# A nanobody on the strands of a DUF1292 protein

The binder covers a face of beta strands with exposed aromatic and aliphatic side chains, bordered by polar and acidic loops. This surface belongs to a DUF1292 domain-containing protein from Desulfobacterales, and the binder is a 120-residue nanobody.

Target: MELDQTMEAYGFKISSSCSGFEWYVKEVEYKGNDAFVTITADDELHLPESVDEPVVVNITDHNSGNELETPQRFESLKSYLDTLNPPS

Starting nanobody: QVQLQESGGGSVQAGGSLRLSCVASGSSIIPAVMDWYRQAPGKQRELVAGINIRGRAIYGDFVKGRFTISRDNAKNTVYLQMDSLKPEDTAVYYCAAPYFGEDGGLDTYWGHGTQVTVSS

In silico complex, binder last:
């Protein structure tokens, strides 16, 4: 299964800027607040190319834009996805 | 509501400097990246600079070290320091940020723009 299709199944969309930044993004509820989860490769600039690559995950408040957690690094995208409910 | 508010534009002589600011606010702003674009009359909008939440910056090729983008995450504000300005830098400068629309789609919110005019 192509990586983008896998991420879409988990509810993520691809976002990018014309400046060349890329990220996966999903709206979530986090500790009672509406929030955004964003995922990049370890460089914090681009999408990971596979589920085996390290990733950085940010969670920010939907209303204020403030970080709700210190950005978390996962050894791989797969290890992050394993913390989520599997898609059907 | 998403709001992007640019300021700091104006008129300067060639070789001069200006500092632009963009303050972002609103319930749908995705603070991952904030960008500056510009558009001169009769030309397409082009990237000036972009910066992510961690402070990594990317610049358009024409910048060649003359402009510096920075951000203050506590104020959700992005700055563009423009030095060594040339007449060809004359344009409307726009701030842009990604956001989720009410329909759940991803889109780009554009500010109203601030005019920069550089005289020779």
């Amino acid at each position: 299964m192509e990586l983008d299709q896998t991420m879409e199944a988990y509810g993520f969309k691809i976002s990018s800027s014309c400046s060349g930044f890329e990220w996966y993004v999903k709206e979530v509820e986090y500790k009672g607040n509406d929030a955004f989860v964003t995922i990049t490769a370890d460089d914090e600039l681009h999408l990971p190319e596979s589920v085996d690559e390290p990733v950085v995950v940010n969670i920010t408040d939907h209303n204020s834009g403030n970080e709700l957690e210190t950005p978390q690094r996962f050894e791989s995208l797969k290890s992050y996805l394993d913390t989520l409910n599997p898609p059907s | 509501q998403v709001q992007l508010q640019e300021s700091g534009g104006g008129s300067v002589q060639a070789g001069g400097s200006l500092r632009l600011s963009c303050v972002a606010s609103g319930s749908s702003i995705i603070p991952a990246v904030m960008d500056w674009y510009r558009q001169a009359p009769g030309k397409q909008r082009e990237l000036v600079a972009g910066i992510n939440i961690r402070g990594r910056a990317i610049y358009g090729d024409f910048v060649k070290g003359r402009f510096t983008i920075s951000r203050d995450n506590a104020k959700n504000t992005v700055y563009l320091q423009m030095d060594s300005l040339k007449p060809e830098d004359t344009a409307v400068y726009y701030c842009a940020a990604p956001y989720f629309g009410e329909d759940g789609g991803l889109d780009t919110y554009w500010g109203h723009g601030t005019q920069v005019t550089v005289s020779s």

All structures and outcomes here are computed predictions, with nothing measured in an assay. Residues are numbered sequentially along each chain, not by an antibody scheme. Each variant edits the reference, meaning the best design so far, and is compared with it.

## Around the target's S19 and F21

Variant N52K is predicted to bind more loosely than the reference. In CDR2, N52 rests against target F21 and hydrogen-bonds to the backbone of target E44. With lysine, no reliable pose emerges, perhaps because its long chain cannot replace a short amide here.

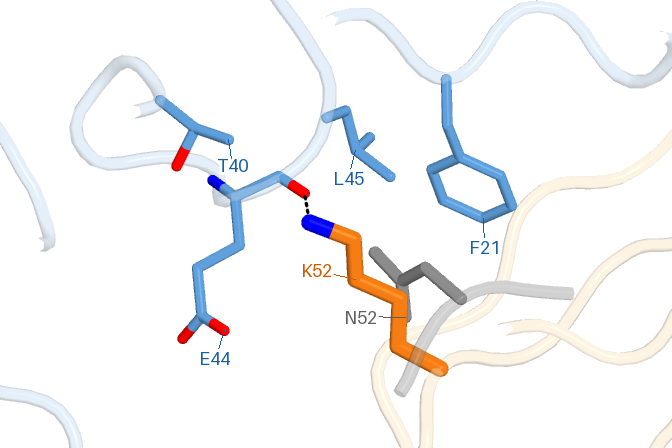
N52K beside target F21, E44 and L45, with the old side chain gray, the new one orange and target residues blue. Dashes in these pictures mark polar contacts in a single prediction; the text counts only contacts that most of the models share.

Compared with the reference, E102D gives equivalent predicted binding. Neither acid makes a lasting target contact from this CDR3 position, so shortening it plausibly costs little. Ties are not carried forward.

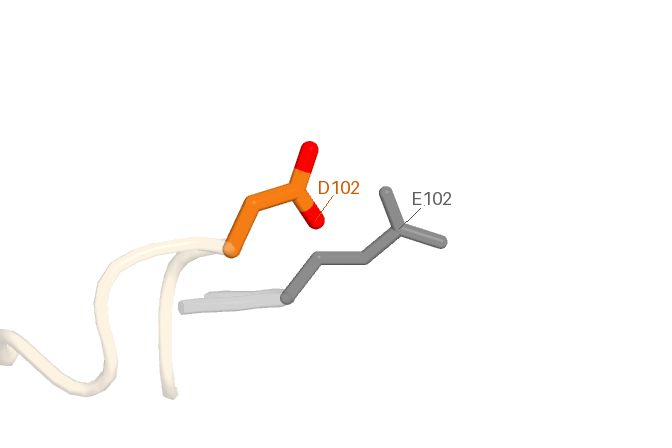
E102D, with no target residue close enough to draw.

The computed verdict on D35Y is a loss. D35, in CDR1, hydrogen-bonds to target S19. Tyrosine leaves the binder's placement uncertain, and its ring may be too bulky for this spot.

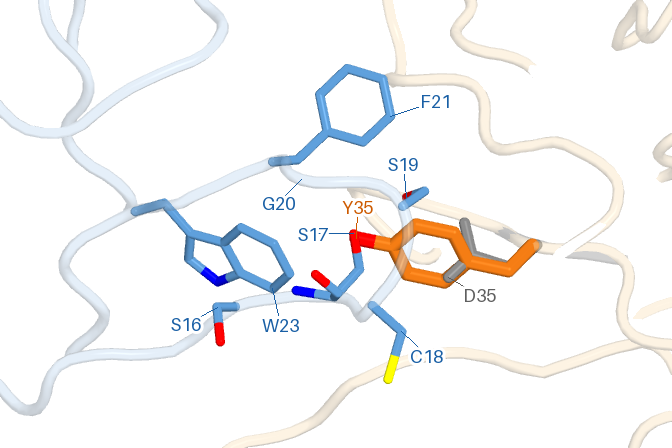
D35Y laid onto the earlier pose, near target S17, S19, F21 and W23.

For D35H, the prediction is impaired binding, again without a dependable pose. Histidine can form hydrogen bonds too, so the two results suggest that target S19 is better served by the compact carboxylate than by a ring.

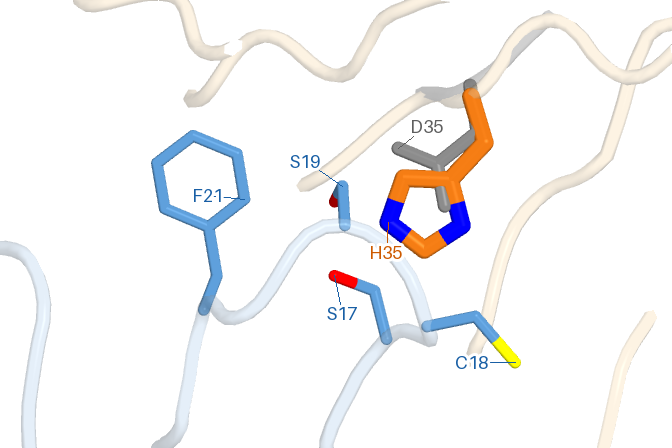
D35H laid onto the earlier pose, near target S17, C18, S19 and F21.

Variant S27Y/N52K is expected to bind more loosely. In the reference, CDR1's S27 makes a backbone hydrogen bond to target H62 and touches target N63. The variant cannot be placed reliably. N52K is unfavorable alone, so the tyrosine's effect is unknown.

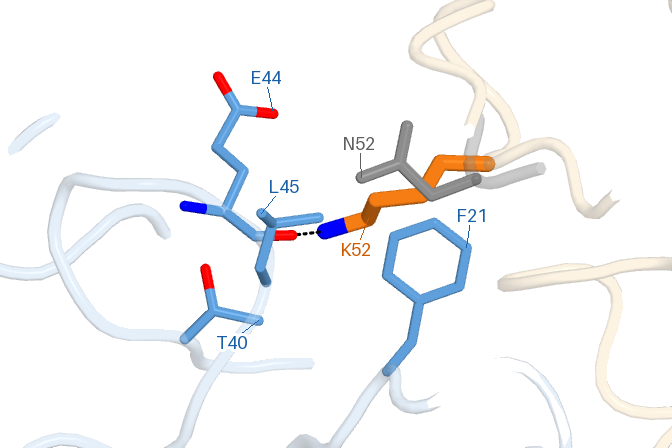
N52K near target F21, T40, E44 and L45.

## The rim and the aromatic center

Against the reference, R56G yields similar modelled binding. CDR2's R56 lies against target L45, whereas glycine only grazes target F21. The bond from binder S27 to target H62 also disappears, suggesting that neither contact is essential.

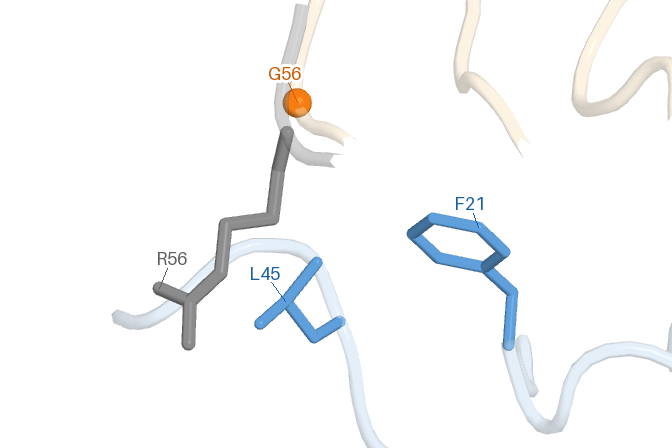
R56G near target F21 and L45.

R56S comes out neutral in the prediction. Serine just brushes target F21 and L45, while target H62 trades its bond with binder S27 for a backbone pairing with binder S28. Position 56 seems to tolerate small, uncharged residues.

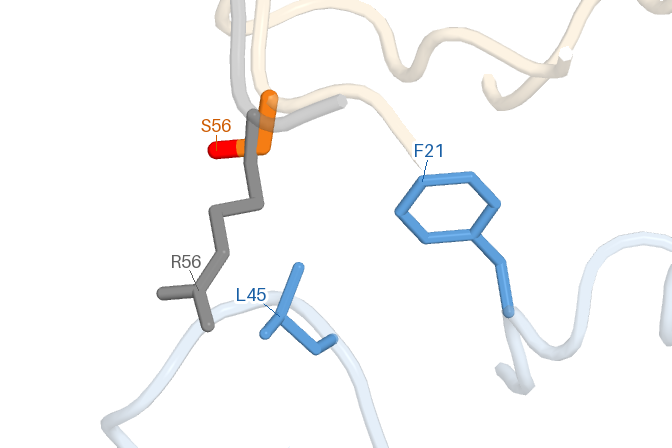
R56S near target F21 and L45.

Modelling V33I/I58F points to impaired binding. Binder V33 nestles among target S17, F21 and W23, and binder I58 also meets that F21. Both edits add bulk around one ring, so crowding is plausible, but there is no trustworthy pose to show it.

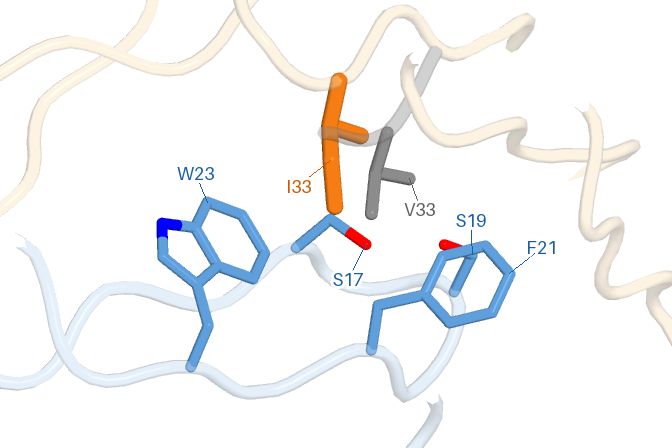
V33I among target S17, S19, F21 and W23.

Variant G105D is predicted to be on par with the reference. This CDR3 glycine only skims target K13. Aspartate could in principle pair with that lysine, but forms no stable contact, and binder S27 loses its bond to target H62.

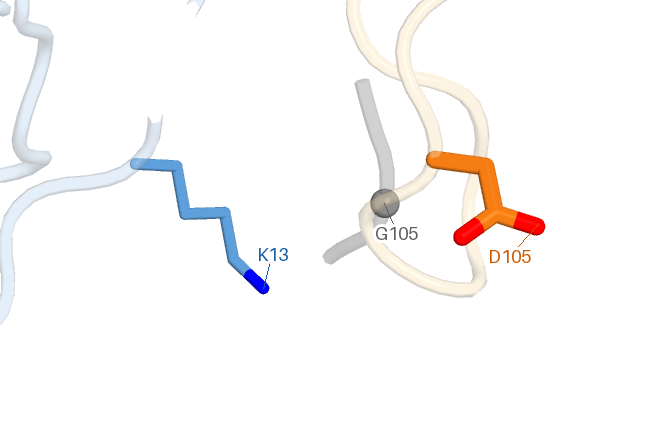
G105D near target K13.

Relative to the reference, G50S/F100Y produces looser predicted binding. Binder G50 lightly touches target S19 and F21, while binder F100 lies across target K13, V25, E27 and F36. The variant's pose is unresolved. Either new hydroxyl might be hard to accommodate, and their effects cannot be separated.

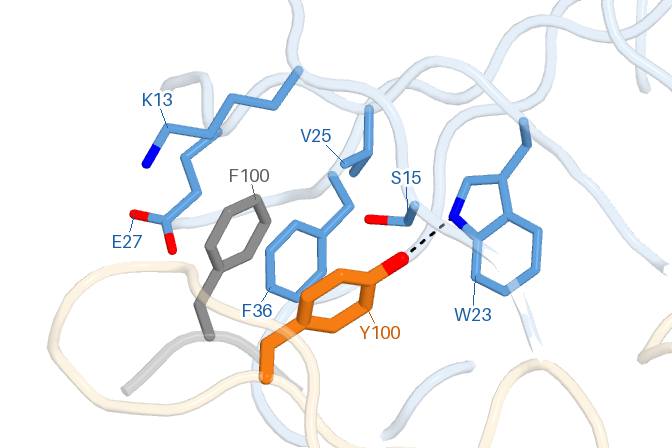
F100Y among target K13, W23, V25, E27 and F36.

## CDR2 and the acidic loops

R56D registers as a computed loss. Arginine's contact with target L45 gives way to an uncertain pose. Since glycine and serine are tolerated, the likelier problem is the negative charge introduced near target E44.

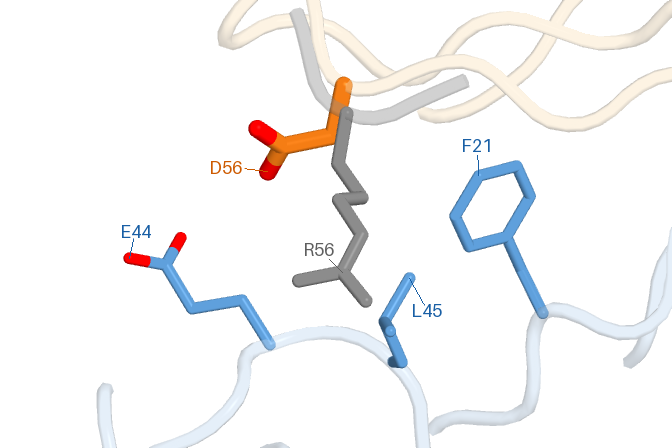
R56D near target F21, E44 and L45.

For S27N/I58T, modelled binding is essentially unaltered. Binder N27 keeps only a glancing contact with target H62 and N63. Binder T58 still meets target F21 and adds a hydrogen bond to the backbone of target S19. The changes may offset each other, or both may matter little.

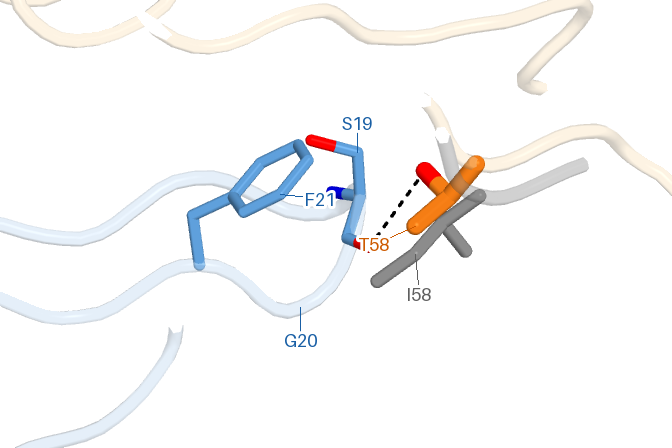
I58T near target S19, G20 and F21.

Variant R54K is predicted to be a looser binder. R54 forms a salt bridge with target E44 and leans on target P71. Lysine keeps the charge yet gives no convincing pose, which suggests that arginine's reach and flat, hydrogen-bonding tip matter. The starting design remains the reference.

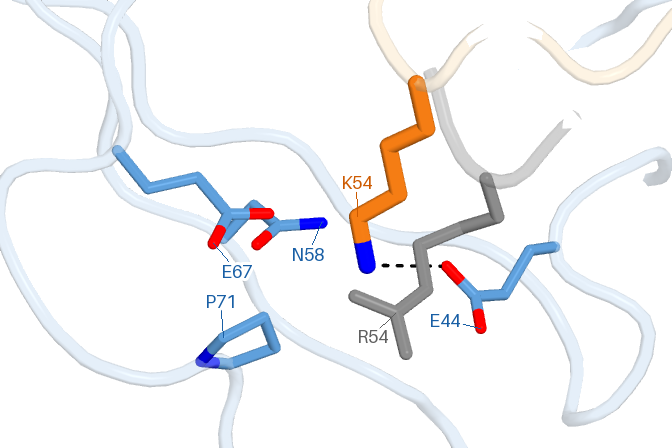
R54K near target E44, N58, E67 and P71.

## The hydrophobic strands and their flanking loops

Compared with the reference, F100M produces tighter predicted binding. Methionine keeps phenylalanine's contacts with target V25 and F36, leaves the charged K13 and E27, and reaches target W23. A flexible, nonpolar chain may fit this patch better than a rigid ring.

The pose shifts too. Binder I30 leaves target F36 and pairs its backbone with that of target S64, while binder S27 and P98 lose their respective contacts with target H62 and W23. F100M joins the reference.

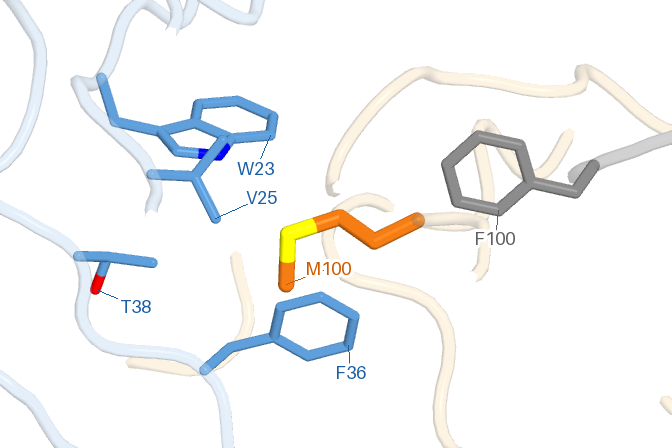
F100M with the old binder laid onto the new pose, near target W23, V25, F36 and T38.

The computed verdict on R56E/I58H is a large loss. Binder R56 now forms a salt bridge with target E44, and binder I58 covers target G20 and F21. The variant has no reliable placement. Repulsion between acids would echo R56D, though the histidine may contribute as well.

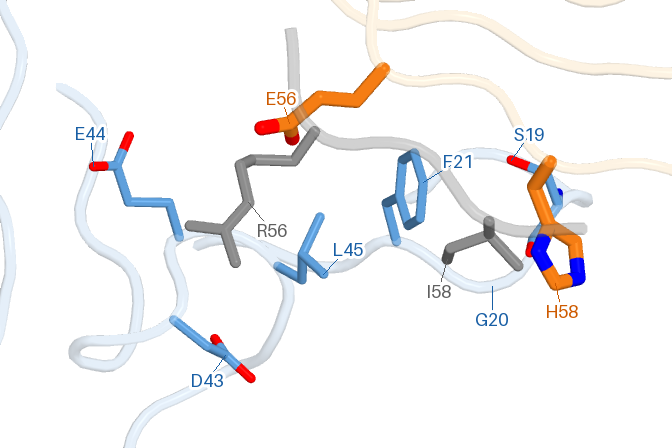
R56E/I58H near target G20, F21, D43, E44 and L45.

The prediction for I30P is impaired binding. Binder I30 has its backbone bond with target S64 and sits against target G65, whereas proline merely brushes that loop. Proline lacks a backbone NH and restricts the chain's shape, either of which could cost the bond.

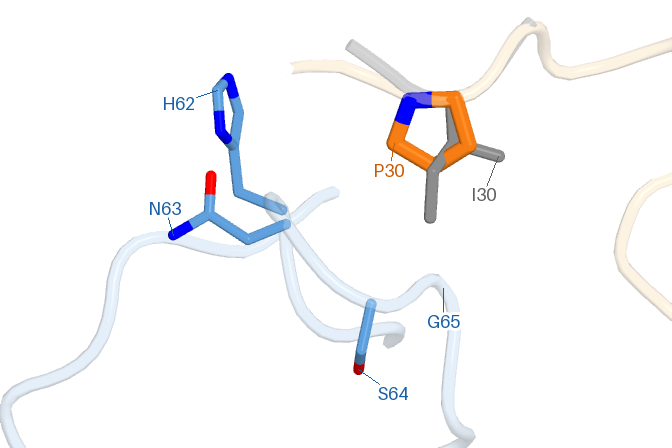
I30P with the old binder laid onto the new pose, near target N63, S64 and G65.

Variant V33I, now on its own, is expected to bind more loosely than the reference. Isoleucine retains target F21 and W23 but loses S17. The binder shifts, and its I30 gives up the bond to target S64. One extra methyl group appears enough to disturb the fit.

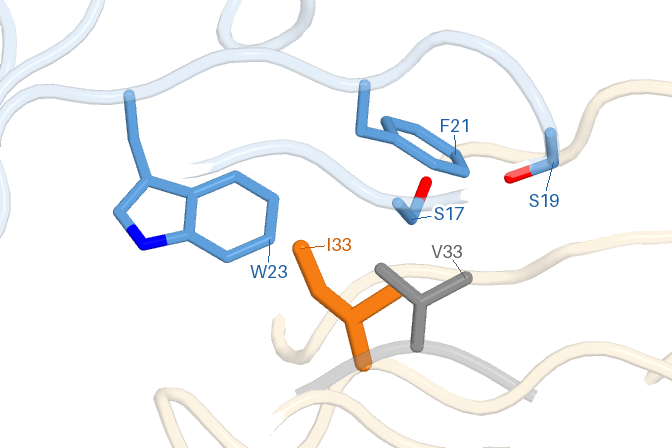
V33I near target S17, S19, F21 and W23.

## CDR3 and the seating of CDR1

Set against the reference, E102D/T108D gives tighter modelled binding. Binder E102 only grazes the target, and T108 and both new aspartates have no persistent contact, so local contacts do not explain the gain. The pose moves, taking binder I30 from target S64 back to V25 and F36 and bringing binder P31 onto target T60. E102D was neutral in an earlier background, but T108D is never tried alone, so the credit stays with the pair. Both are carried forward.

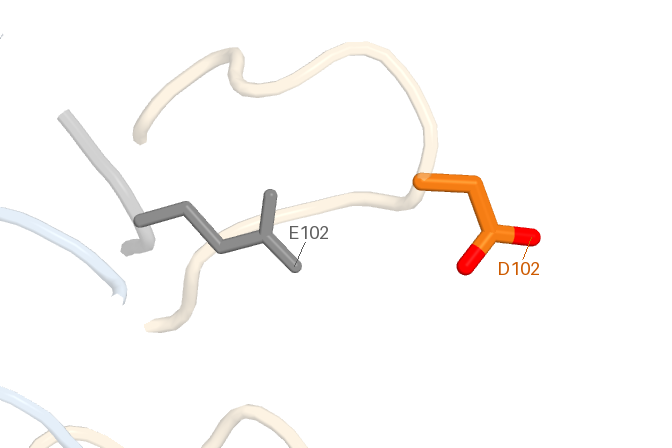
E102D with the old binder laid onto the new pose and no target residue close enough to draw.

P98A comes out as a large predicted gain and is kept. In the reference, P98 is again touching target W23, while alanine has no regular target partner. The binder resettles: its I30 leaves target V25 and F36, regains the backbone bond with target S64, and meets target G65 and N66. Binder P31 leaves target T60. Removing proline's constraint may let CDR3 relax and the whole binder sit better.

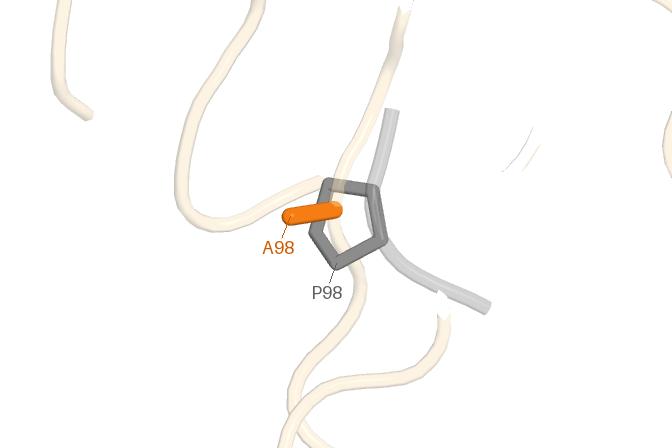
P98A with the old binder laid onto the new pose and no target residue close enough to draw.

## What this surface wants

The best design carries P98A/F100M/E102D/T108D. It is predicted to bind far better than the start, with a confidently modelled interface.

Final nanobody: QVQLQESGGGSVQAGGSLRLSCVASGSSIIPAVMDWYRQAPGKQRELVAGINIRGRAIYGDFVKGRFTISRDNAKNTVYLQMDSLKPEDTAVYYCAAAYMGDDGGLDDYWGHGTQVTVSS

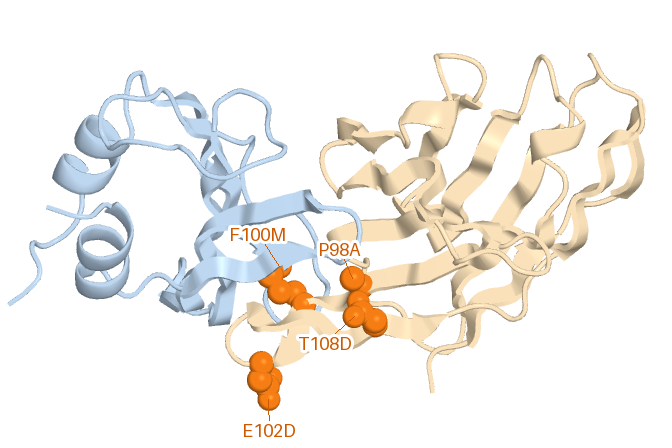
The final complex, with the target pale blue, the binder pale orange and the side chains of P98A/F100M/E102D/T108D as orange spheres.

The predictions favor closely fitted nonpolar side chains over the target's aromatic center. Binder A32, V33, M100 and L106 surround target W23, while binder V33 and I58 cover target F21. Valine is preferred to isoleucine at 33, and methionine to phenylalanine at 100. Alanine beats proline at 98, apparently through the loop's shape.

Around that center, they favor keeping specific polar partners: binder D35 for target S19, binder N52 for the backbone of target E44, and binder R54 for the acids of target E44 and E67. The final pose also pairs binder D103 with target K13 and the backbone of binder I30 with target S64. Aspartates at binder 102 and 108 are favored together, for reasons that remain unclear.

In the binder, the predictions argue against rings at 35, lysine at 52 or 54, proline at 30 and an acid at 56. Even conservative swaps deserve care where a side chain already fits.